# An antibody Fv against a phycobilisome protein from Nostocales

An arginine projects from a helix in the middle of this site, with a tyrosine one turn along and acidic and hydrophobic side chains nearby. The target is a phycobilisome protein from Nostocales, possibly a single domain of it, and the binder is an antibody Fv. All structures and outcomes here come from computation, and no affinity has been measured.

Target sequence: MDDYNQTAKNDFLYERFRYLGKFTPQNYLFNANLQEFSQRVSYLCNLQTLGKISSQDCYEEIELLWQQLTQSFKALGIERKDVNE

Starting binder: VH: QVQLKESGPGLVAPSQSLSITCTVSGFKLTLRDVHWVRQPPGKGLEWLGVISLEGDETYNSALMSRVSISKDNSKSQVFLKMKSLQTDDTAMYYCARTNVQGFLSGTELAYWGQGTSVTVSS VL: QAVVTQESALTTSPGETVTLTCRSSTGAVSGGHYVNWVQEKPDHLFTGLIGGTTNRLPGVPARFSGSLIGDKAALTITGAQTEDEAIYFCALVYGGQLVFGGGTKLTVL

Predicted starting complex, target first:
């Protein structure tokens, strides 16, 4: 698992925290995007807290981040697993 | 209206350094990533690197010893510096902005500058 | 050392559907490559068309669409117009870095 995680990291991009979940290339890449999403939301929160952007602008920027996370998720083709149905 | 405009020296001697300024308008550098790309005459595009909204930089690994990117958010300016120029560094140099905030895996170079021509010659 | 390969040139006619392709030297192109398409018109006028493999950027005409077809990424122009005559570049993400293809010159006659 560690070797496969390192190979995927070298082929795509380094995440801040090592992914330890069920490994697929798609899950690994989604995790990297999810970690970046979290970082950018924290950054926007800091700007708003410091009064450097308005509450409305902060909300709109987070909405755009969510749209991008959504599109990257769809581009990865991660399938919903069917359980009991 | 989103605009980017590059300004550079035009002609540079071999072994010298290049400085290009990208002046942006219609958005804040604190909210968007900016990329640098070049196009040698009659050839395709080569990505040079990116500076993120937070100020983090990532470079083309083949060029990273010679390239640096920085910015001044208050002046709406992004800077490309490149050292040890050779004749094969002759190109059009562009700055480009992502459509959204630009995740590392979602590079969407939606808006481009006009480019500035740099010729490296004796 | 990934190489991104495109057709060097394609010719179409107004009203026709044309598909440009983008191939990776490392294997099949997937959603994890986050394919981008960029248009270059005369006088070095660059604009983004598609990001995230399929997502049309704001202001891009609906005739442009991005997809994965087999092992390749594709840009399809449904009902090509004379103003679509341009050079089209794809770009793929590898290790956080952007790698462009050589570009396809599209001629519309």
């Amino acid at each position: 698992m560690d070797d496969y995680n390192q190979t995927a990291k070298n082929d795509f991009l380094y995440e801040r925290f090592r992914y330890l979940g069920k490994f697929t290339p798609q899950n690994y890449l989604f995790n990297a995007n999810l970690q970046e999403f979290s970082q950018r939301v924290s950054y926007l929160c800091n700007l708003q807290t410091l009064g450097k952007i308005s509450s409305q602008d902060c909300y709109e920027e987070i909405e755009l981040l969510w749209q991008q996370l959504t599109q990257s998720f769809k581009a990865l083709g991660i399938e919903r697993k069917d359980v009991n149905e | 209206q989103v605009q980017l405009k590059e300004s550079g020296p035009g002609l540079v001697a071999p072994s010298q350094s290049l400085s290009i300024t990208c002046t942006v308008s219609g958005f804040k550098l604190t909210l968007r990533d900016v990329h640098w790309v070049r196009q040698p005459p009659g050839k395709g595009l080569e990505w040079l690197g990116v500076i993120s909204l937070e100020g983090d930089e990532t470079y083309n690994s083949a060029l990273m010893s010679r390239v640096s990117i920085s910015k001044d958010n208050s002046k709406s300016q992004v800077f490309l510096k490149m050292k040890s120029l050779q004749t094969d560094d002759t190109a059009m140099y562009y700055c480009a902005r992502t459509n959204v905030q630009g995740f590392l895996s979602g590079t969407e170079l939606a808006y481009w500058g006009q480019g500035t021509s740099v010729t490296v010659s004796s | 050392q990934a190489v991104v390969t495109q057709e060097s040139a394609l010719t179409t006619s107004p009203g026709e559907t044309v598909t440009l392709t983008c191939r990776s030297s490392t294997g099949a192109v997937s959603g994890g490559h986050y394919v981008n398409w960029v248009q270059e018109k005369p006088d070095h006028l660059f604009t983004g068309l598609i990001g995230g493999t399929t997502n049309r950027l704001p202001g891009v005409p609906a005739r442009f669409s991005g997809s994965l077809i087999g092992d390749k990424a594709a840009l399809t122009i449904t009902g090509a117009q004379t103003e679509d005559e341009a050079i089209y570049f794809c770009a793929l993400v590898y290790g956080g870095q952007l790698v462009f293809g050589g570009g396809t010159k599209l001629t519309v006659l």

HC and LC mark the binder's heavy and light chains, each numbered sequentially rather than by an antibody scheme. Every step edits the template, meaning the best design so far, and is compared with it.

## Asn33, Phe12 and Arg40 of the target

Step 1. LC Tyr34, in CDR-L1, hydrogen-bonds to target Asn33 and lies against Ser72. How would you rate LC Y34D as a change to predicted binding?

Result: Harmful, most likely, so the template stays. The variant cannot be placed on the target with confidence. Aspartate probably lacks the reach and the broad surface of the tyrosine ring.

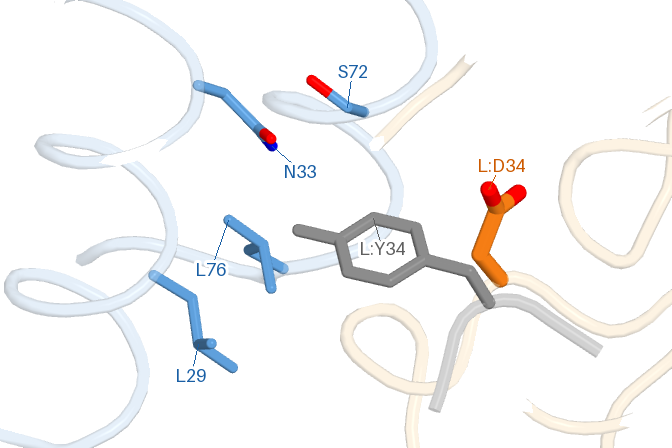
LC Y34D near target Leu29, Asn33, Ser72 and Leu76, with the old side chain gray, the new one orange and target residues blue. The close-ups each come from a single predicted structure, whose polar contacts are dashed; the text follows the consensus of the predictions, so the two can differ.

Step 2. LC Gly96, in CDR-L3, makes a backbone-to-backbone hydrogen bond with target Phe12. Is a colleague right to expect weaker binding from LC G96N?

Result: No, predicted binding is comparable, and the edit is not kept. The asparagine only grazes target Asp11. The Phe12 bond goes, as does one between LC Asn55 and target Gln71, so neither seems essential.

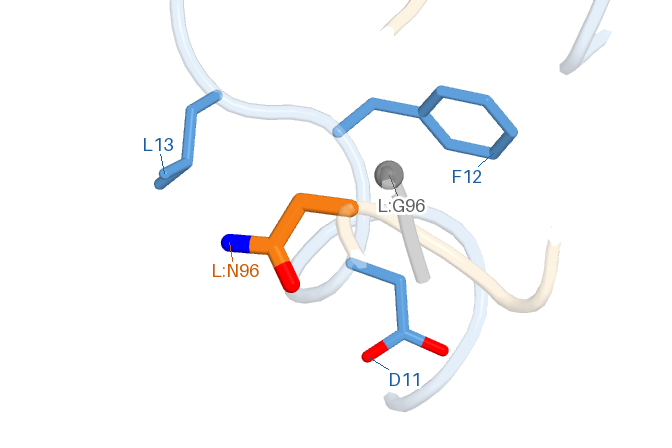
LC G96N beside target Asp11, Phe12 and Leu13.

Step 3. HC Asp33, in CDR-H1, forms a salt bridge with target Arg40, the central arginine. Can you tell whether HC D33S loses or gains predicted affinity?

Result: It is predicted to lose affinity and is dropped. No reliable pose emerges. Serine has no charge to offer the arginine, which suggests that the salt bridge helps anchor the binder.

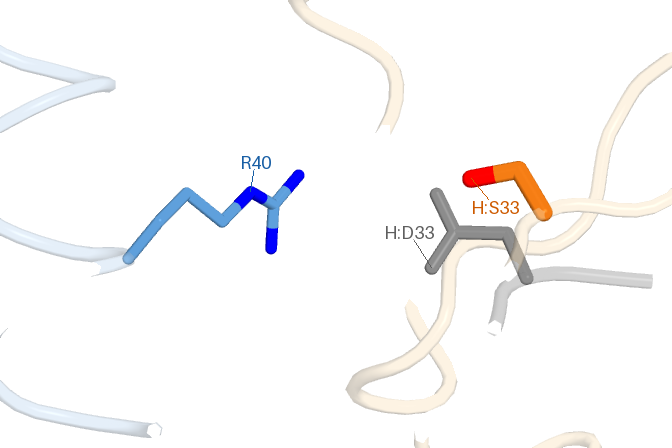
HC D33S with target Arg40.

Step 4. LC G96A puts a methyl group on the glycine whose backbone bonds to target Phe12. What happens to predicted affinity?

Result: Predicted affinity holds steady, and the template is unchanged. Like asparagine, alanine gives up the bond and just brushes target Asp11, further evidence that this contact is dispensable.

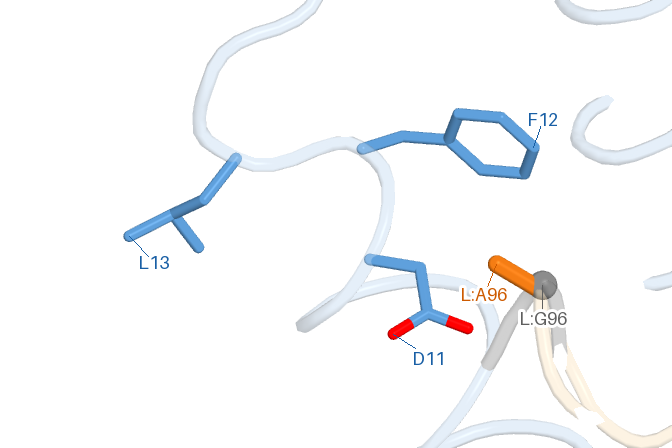
LC G96A beside target Asp11, Phe12 and Leu13.

## The Tyr43 and Glu61 side of the site

Step 5. HC Thr30, in CDR-H1, has a backbone hydrogen bond to target Tyr43, while HC Gly106, in CDR-H3, hardly meets Gln68. How would you rate HC T30I/G106W?

Result: Beneficial, by prediction, and the pair enters the template. HC Ile30 keeps the backbone bond and adds packing against target Leu47, while HC Trp106 rests on Ser72. Both plausibly bury more surface, but neither can take the credit alone.

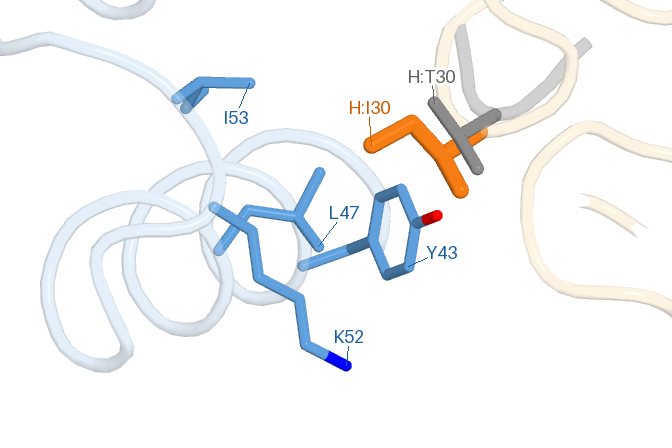
HC T30I among target Tyr43, Leu47, Lys52 and Ile53.

Step 6. HC Leu31, in CDR-H1, sits against target Ile53 and Glu61. Would you agree with a colleague who expects HC L31Q to bind more poorly?

Result: Yes, predicted binding is far weaker, and leucine stays. The variant has no dependable pose. A polar amide probably suits the hydrocarbon of Ile53 much less well than leucine does.

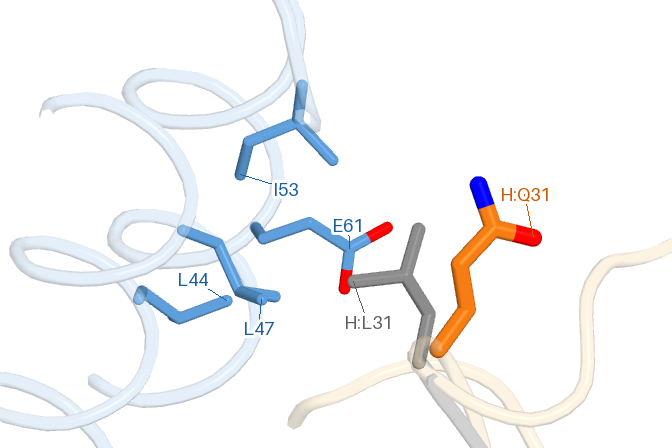
HC L31Q laid onto the earlier design's pose, with target Leu44, Leu47, Ile53 and Glu61.

Step 7. HC Leu53, in CDR-H2, lies on target Arg40 and Tyr43, with a backbone hydrogen bond to the latter. LC Gly95, in CDR-L3, skims target Tyr14. Does HC L53I/LC G95N lose or gain predicted affinity?

Result: The prediction is a loss, so both edits are discarded. The isoleucine preserves leucine's contacts, and the asparagine finds no stable partner. Elsewhere, HC Gln101 loses a hydrogen bond to the backbone of target Glu61. That may contribute, but it cannot be assigned to either edit.

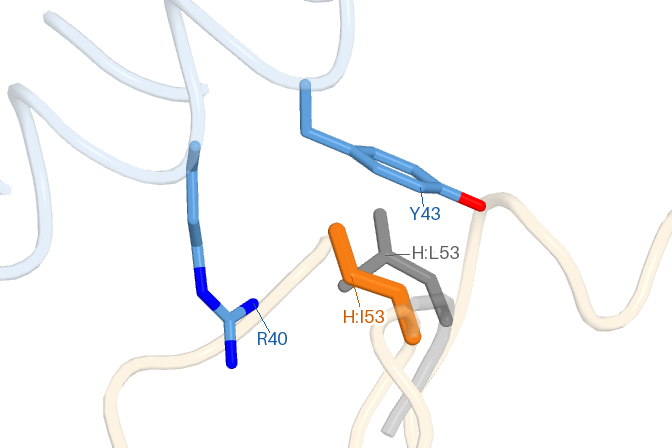
HC L53I against target Arg40 and Tyr43.

Step 8. HC Gln101, in CDR-H3, hydrogen-bonds to both the side chain and backbone of target Glu61, touches Leu65, and bonds through its own backbone to Arg40. How does predicted affinity respond to HC Q101H?

Result: Predicted affinity rises, and histidine joins the template. It still hydrogen-bonds to target Glu61, now contacts both Leu64 and Leu65, and directs its backbone bond to Gln68. A flat ring with polar nitrogens seems well matched to a spot where an acid adjoins leucines.

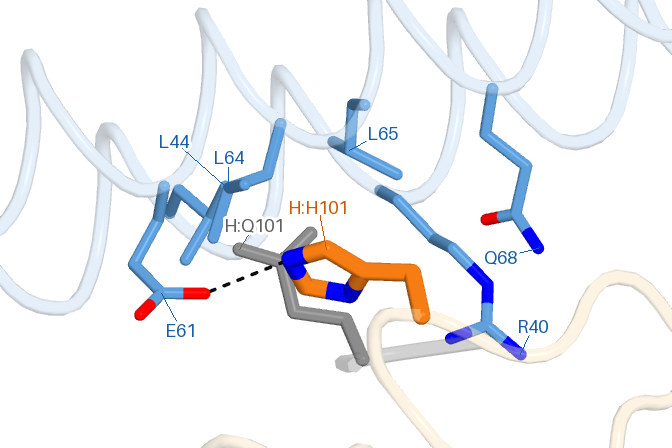
HC Q101H among target Arg40, Glu61, Leu64, Leu65 and Gln68.

Step 9. In CDR-H1, HC Lys28 makes only glancing contact with target Lys52, and HC Leu31 lies against Ile53 and Glu61. What rating would you give HC K28N/L31S?

Result: Very harmful, according to the prediction, and neither edit survives. The pose is too uncertain to read. Replacing HC Leu31 alone was costly in step 6, so its loss is the likelier cause, although K28N may contribute.

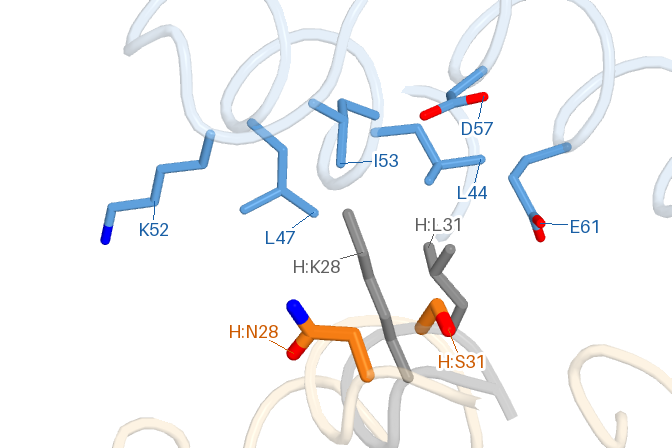
HC K28N/L31S near target Leu47, Lys52, Ile53 and Glu61.

## The CDR3 loops and their neighbours

Step 10. LC Gln97, in CDR-L3, scarcely reaches target Asn10. A colleague suspects that LC Q97H weakens binding; does the prediction agree?

Result: No, modelled binding is similar, and the template stands. Histidine makes no lasting contact with the target, so this position probably has little to lose.

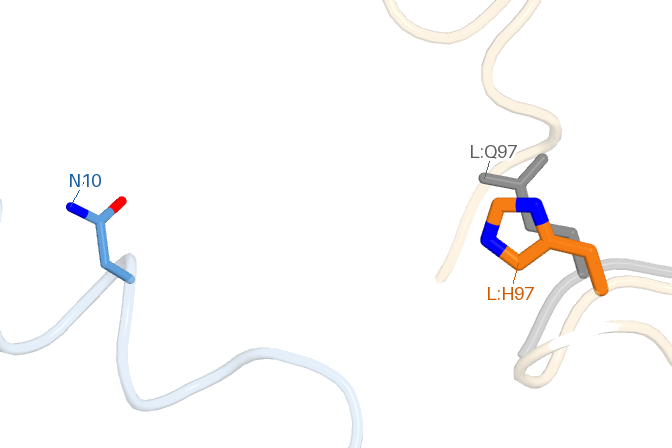
LC Q97H near target Asn10.

Step 11. HC Arg32, in CDR-H1, forms a salt bridge with target Glu61, and HC Ser105, in CDR-H3, hydrogen-bonds to Asn33. Would you expect HC R32K/S105V to lose or gain affinity?

Result: It loses a great deal of predicted affinity and is set aside. Lysine maintains the salt bridge, but valine has no hydroxyl and only brushes target Leu29 and Asn33. The missing hydrogen bond is the visible suspect, though lysine could also be a poorer partner for Glu61.

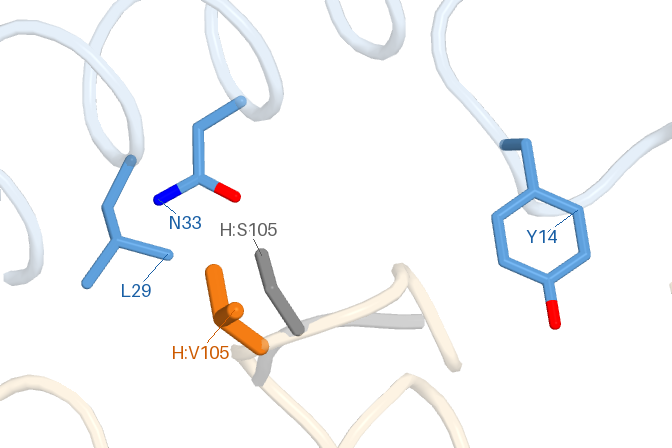
HC S105V near target Tyr14, Leu29 and Asn33.

Step 12. HC Tyr59, in CDR-H2, has no consistent target contact, while HC Trp106 now spreads over target Gln68, Gln71 and Ser72. What does HC Y59D/W106H do to predicted affinity?

Result: Predicted affinity falls, leaving the template as it is. The histidine covers only target Gln68, the aspartate just reaches Asp11, and HC Leu104 loses its backbone bond to Glu36. Reduced ring coverage may be responsible, or perhaps the new acid near Asp11.

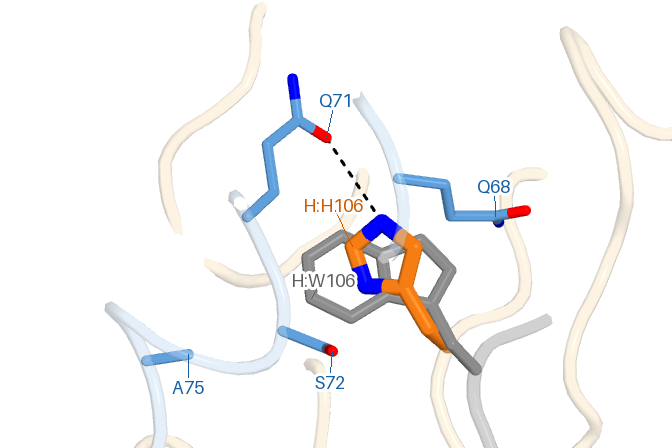
HC W106H beside target Gln68, Gln71, Ser72 and Ala75.

## Around target Arg40

Step 13. HC Leu53 contacts target Arg40 and Tyr43 and bonds to Tyr43 through its backbone. How do you rate HC L53F?

Result: Likely harmful to predicted binding, so it is not adopted. Phenylalanine touches the same residues, but the backbone bond breaks and the pose moves. HC Val100 gains contact with target Gln68, while the backbone bonds from HC His101 to Gln68 and HC Leu104 to Glu36 disappear. The ring may be too bulky to sit here without displacing CDR-H3.

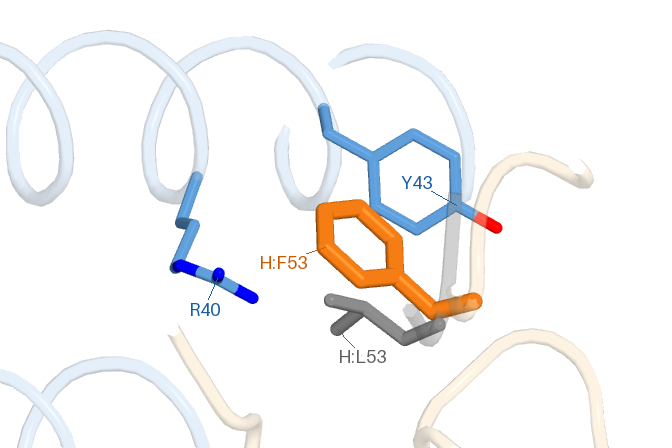
HC L53F against target Arg40 and Tyr43.

Step 14. HC L53S/LC Q97I replaces that same leucine on target Arg40 and Tyr43, along with the glutamine that grazes Asn10. Is your colleague justified in expecting poorer binding?

Result: No, computed binding is about level, and the template is retained. Serine gives up the packing but keeps the backbone bond to target Tyr43, and isoleucine has no regular contact. Leucine's packing therefore seems less important than an undisturbed backbone arrangement, though the second edit leaves some doubt.

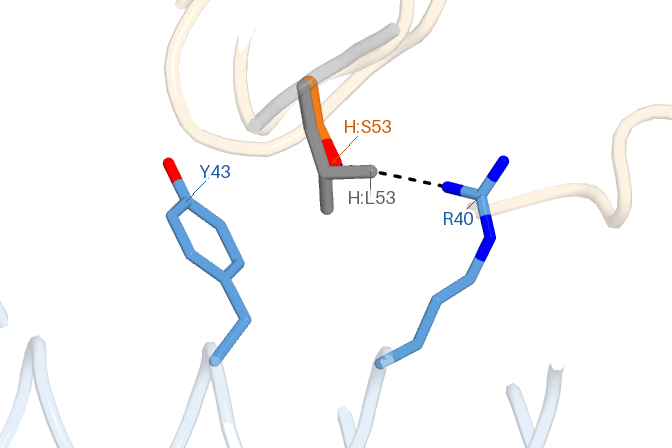
HC L53S beside target Arg40 and Tyr43.

Step 15. HC His101 hydrogen-bonds to target Glu61, lies against Leu64 and Leu65, and has a backbone bond to Gln68. Can you say whether HC H101K loses or gains predicted affinity?

Result: It is expected to lose affinity, so histidine remains. Lysine forms no salt bridge with target Glu61 and instead lies against Arg40, abandoning the earlier contacts. Like charges may repel there. Glutamine and histidine both reach Glu61, so a well-placed hydrogen bond seems to count for more than positive charge.

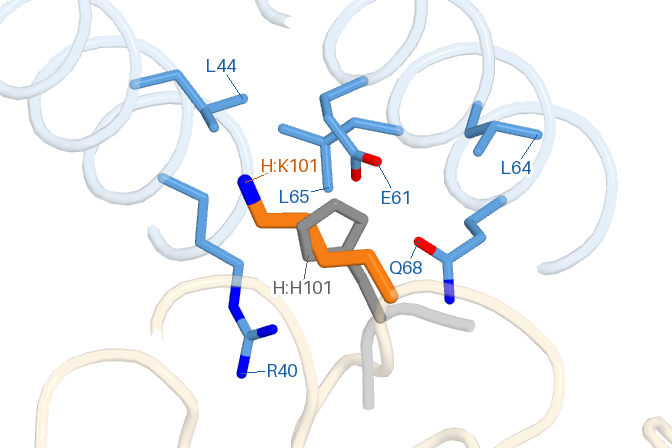
HC H101K among target Arg40, Glu61, Leu64, Leu65 and Gln68.

## The target's N-terminal stretch and Gln39

Step 16. In the current template, LC Gly95 makes slight contact with target Asn10. How does predicted affinity change with LC G95A?

Result: It stays level, and the edit is not carried forward. Alanine merely skims target Phe12, apparently adding too little surface to matter.

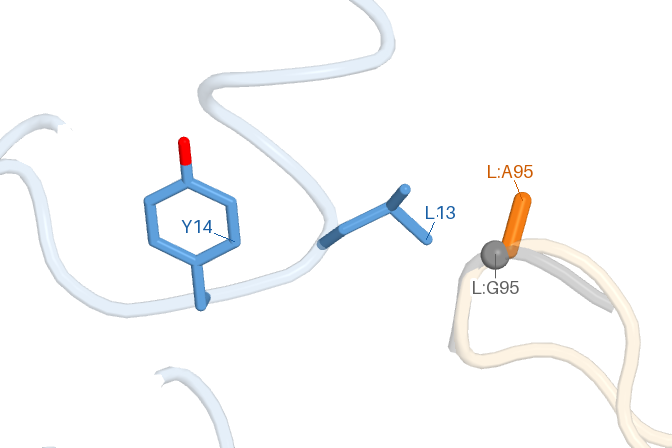
LC G95A near target Leu13 and Tyr14.

Step 17. LC G95S brings a hydroxyl to the same position at the fringe of target Asn10. How would you rate its effect on predicted binding?

Result: Neutral, most likely, and glycine stays. Serine brushes target Asp11 and Phe12 without forming a hydrogen bond. None of the residues tried here engages the target firmly.

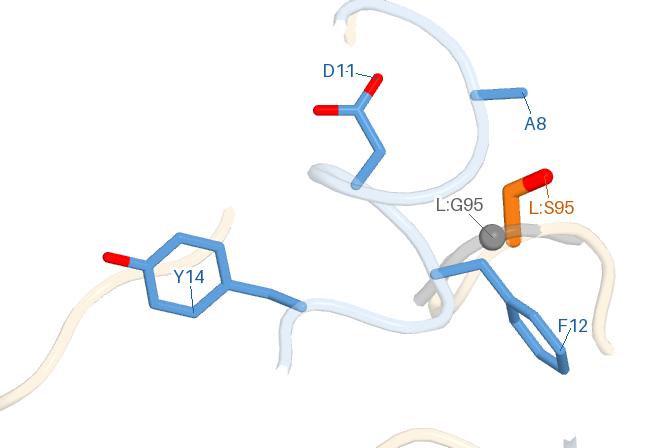
LC G95S near target Ala8, Asp11, Phe12 and Tyr14.

Step 18. HC Glu54, in CDR-H2, hydrogen-bonds to target Gln39 and lies against it and Tyr43. HC Leu104, in CDR-H3, contacts target Leu13 and has a backbone bond to Glu36. Does HC E54M/L104R bind more poorly, as a colleague supposes?

Result: No, it is predicted to bind more strongly and becomes the template. Methionine trades the hydrogen bond for packing across target Gln39, Arg40 and Tyr43. Arginine keeps the Glu36 bond and lies against Tyr14, while HC Trp106 extends its contact to Ala75. Long, flexible side chains may fit these surfaces better, but the edits' separate shares are unknown.

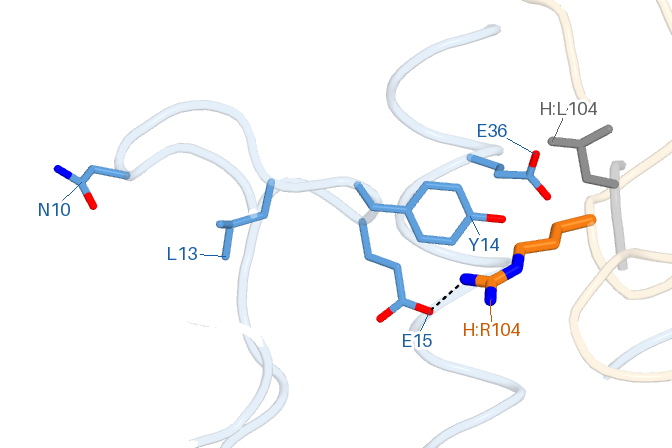
HC L104R among target Asn10, Leu13, Tyr14, Glu15 and Glu36.

## The whole interface

The best design overall is that of step 18, carrying HC T30I/E54M/Q101H/L104R/G106W and an unchanged LC. It is predicted to bind far better than the start, with moderate confidence in the modelled interface.

Final binder: VH: QVQLKESGPGLVAPSQSLSITCTVSGFKLILRDVHWVRQPPGKGLEWLGVISLMGDETYNSALMSRVSISKDNSKSQVFLKMKSLQTDDTAMYYCARTNVHGFRSWTELAYWGQGTSVTVSS VL: QAVVTQESALTTSPGETVTLTCRSSTGAVSGGHYVNWVQEKPDHLFTGLIGGTTNRLPGVPARFSGSLIGDKAALTITGAQTEDEAIYFCALVYGGQLVFGGGTKLTVL

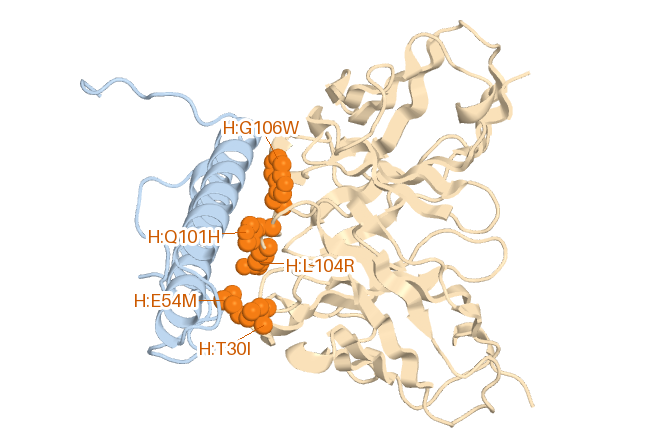
The final complex, with the target pale blue, the binder pale orange and side chains that differ from the start as orange spheres.

## What the target wants

The predictions favor an interface carried mainly by the heavy chain. In CDR-H1, they favor an acid at HC 33 for target Arg40 and a hydrophobic side chain at HC 31, next to the salt bridge between HC Arg32 and target Glu61. In CDR-H3, histidine at HC 101 serves both target Glu61 and the neighbouring leucines. HC Phe103 is never varied, but it lies at the centre, against target residues including Phe37, Arg40, Leu65 and Leu69. HC Ser105 probably earns its place by bonding to target Asn33.

Around this core, the predictions favor broader packing, though the evidence comes from paired edits: HC Ile30 on target Leu47, HC Met54 on Gln39 to Tyr43, HC Arg104 on Tyr14, and HC Trp106 along the helix from Gln68 to Ala75. On the light chain they favor keeping Tyr34 over target Ser72, while the single edits at LC 95 to 97 make little difference.

They disfavor polar replacements at HC 31, loss of the charge at HC 33, a bulky ring at HC 53, lysine at HC 101 and aspartate at LC 34.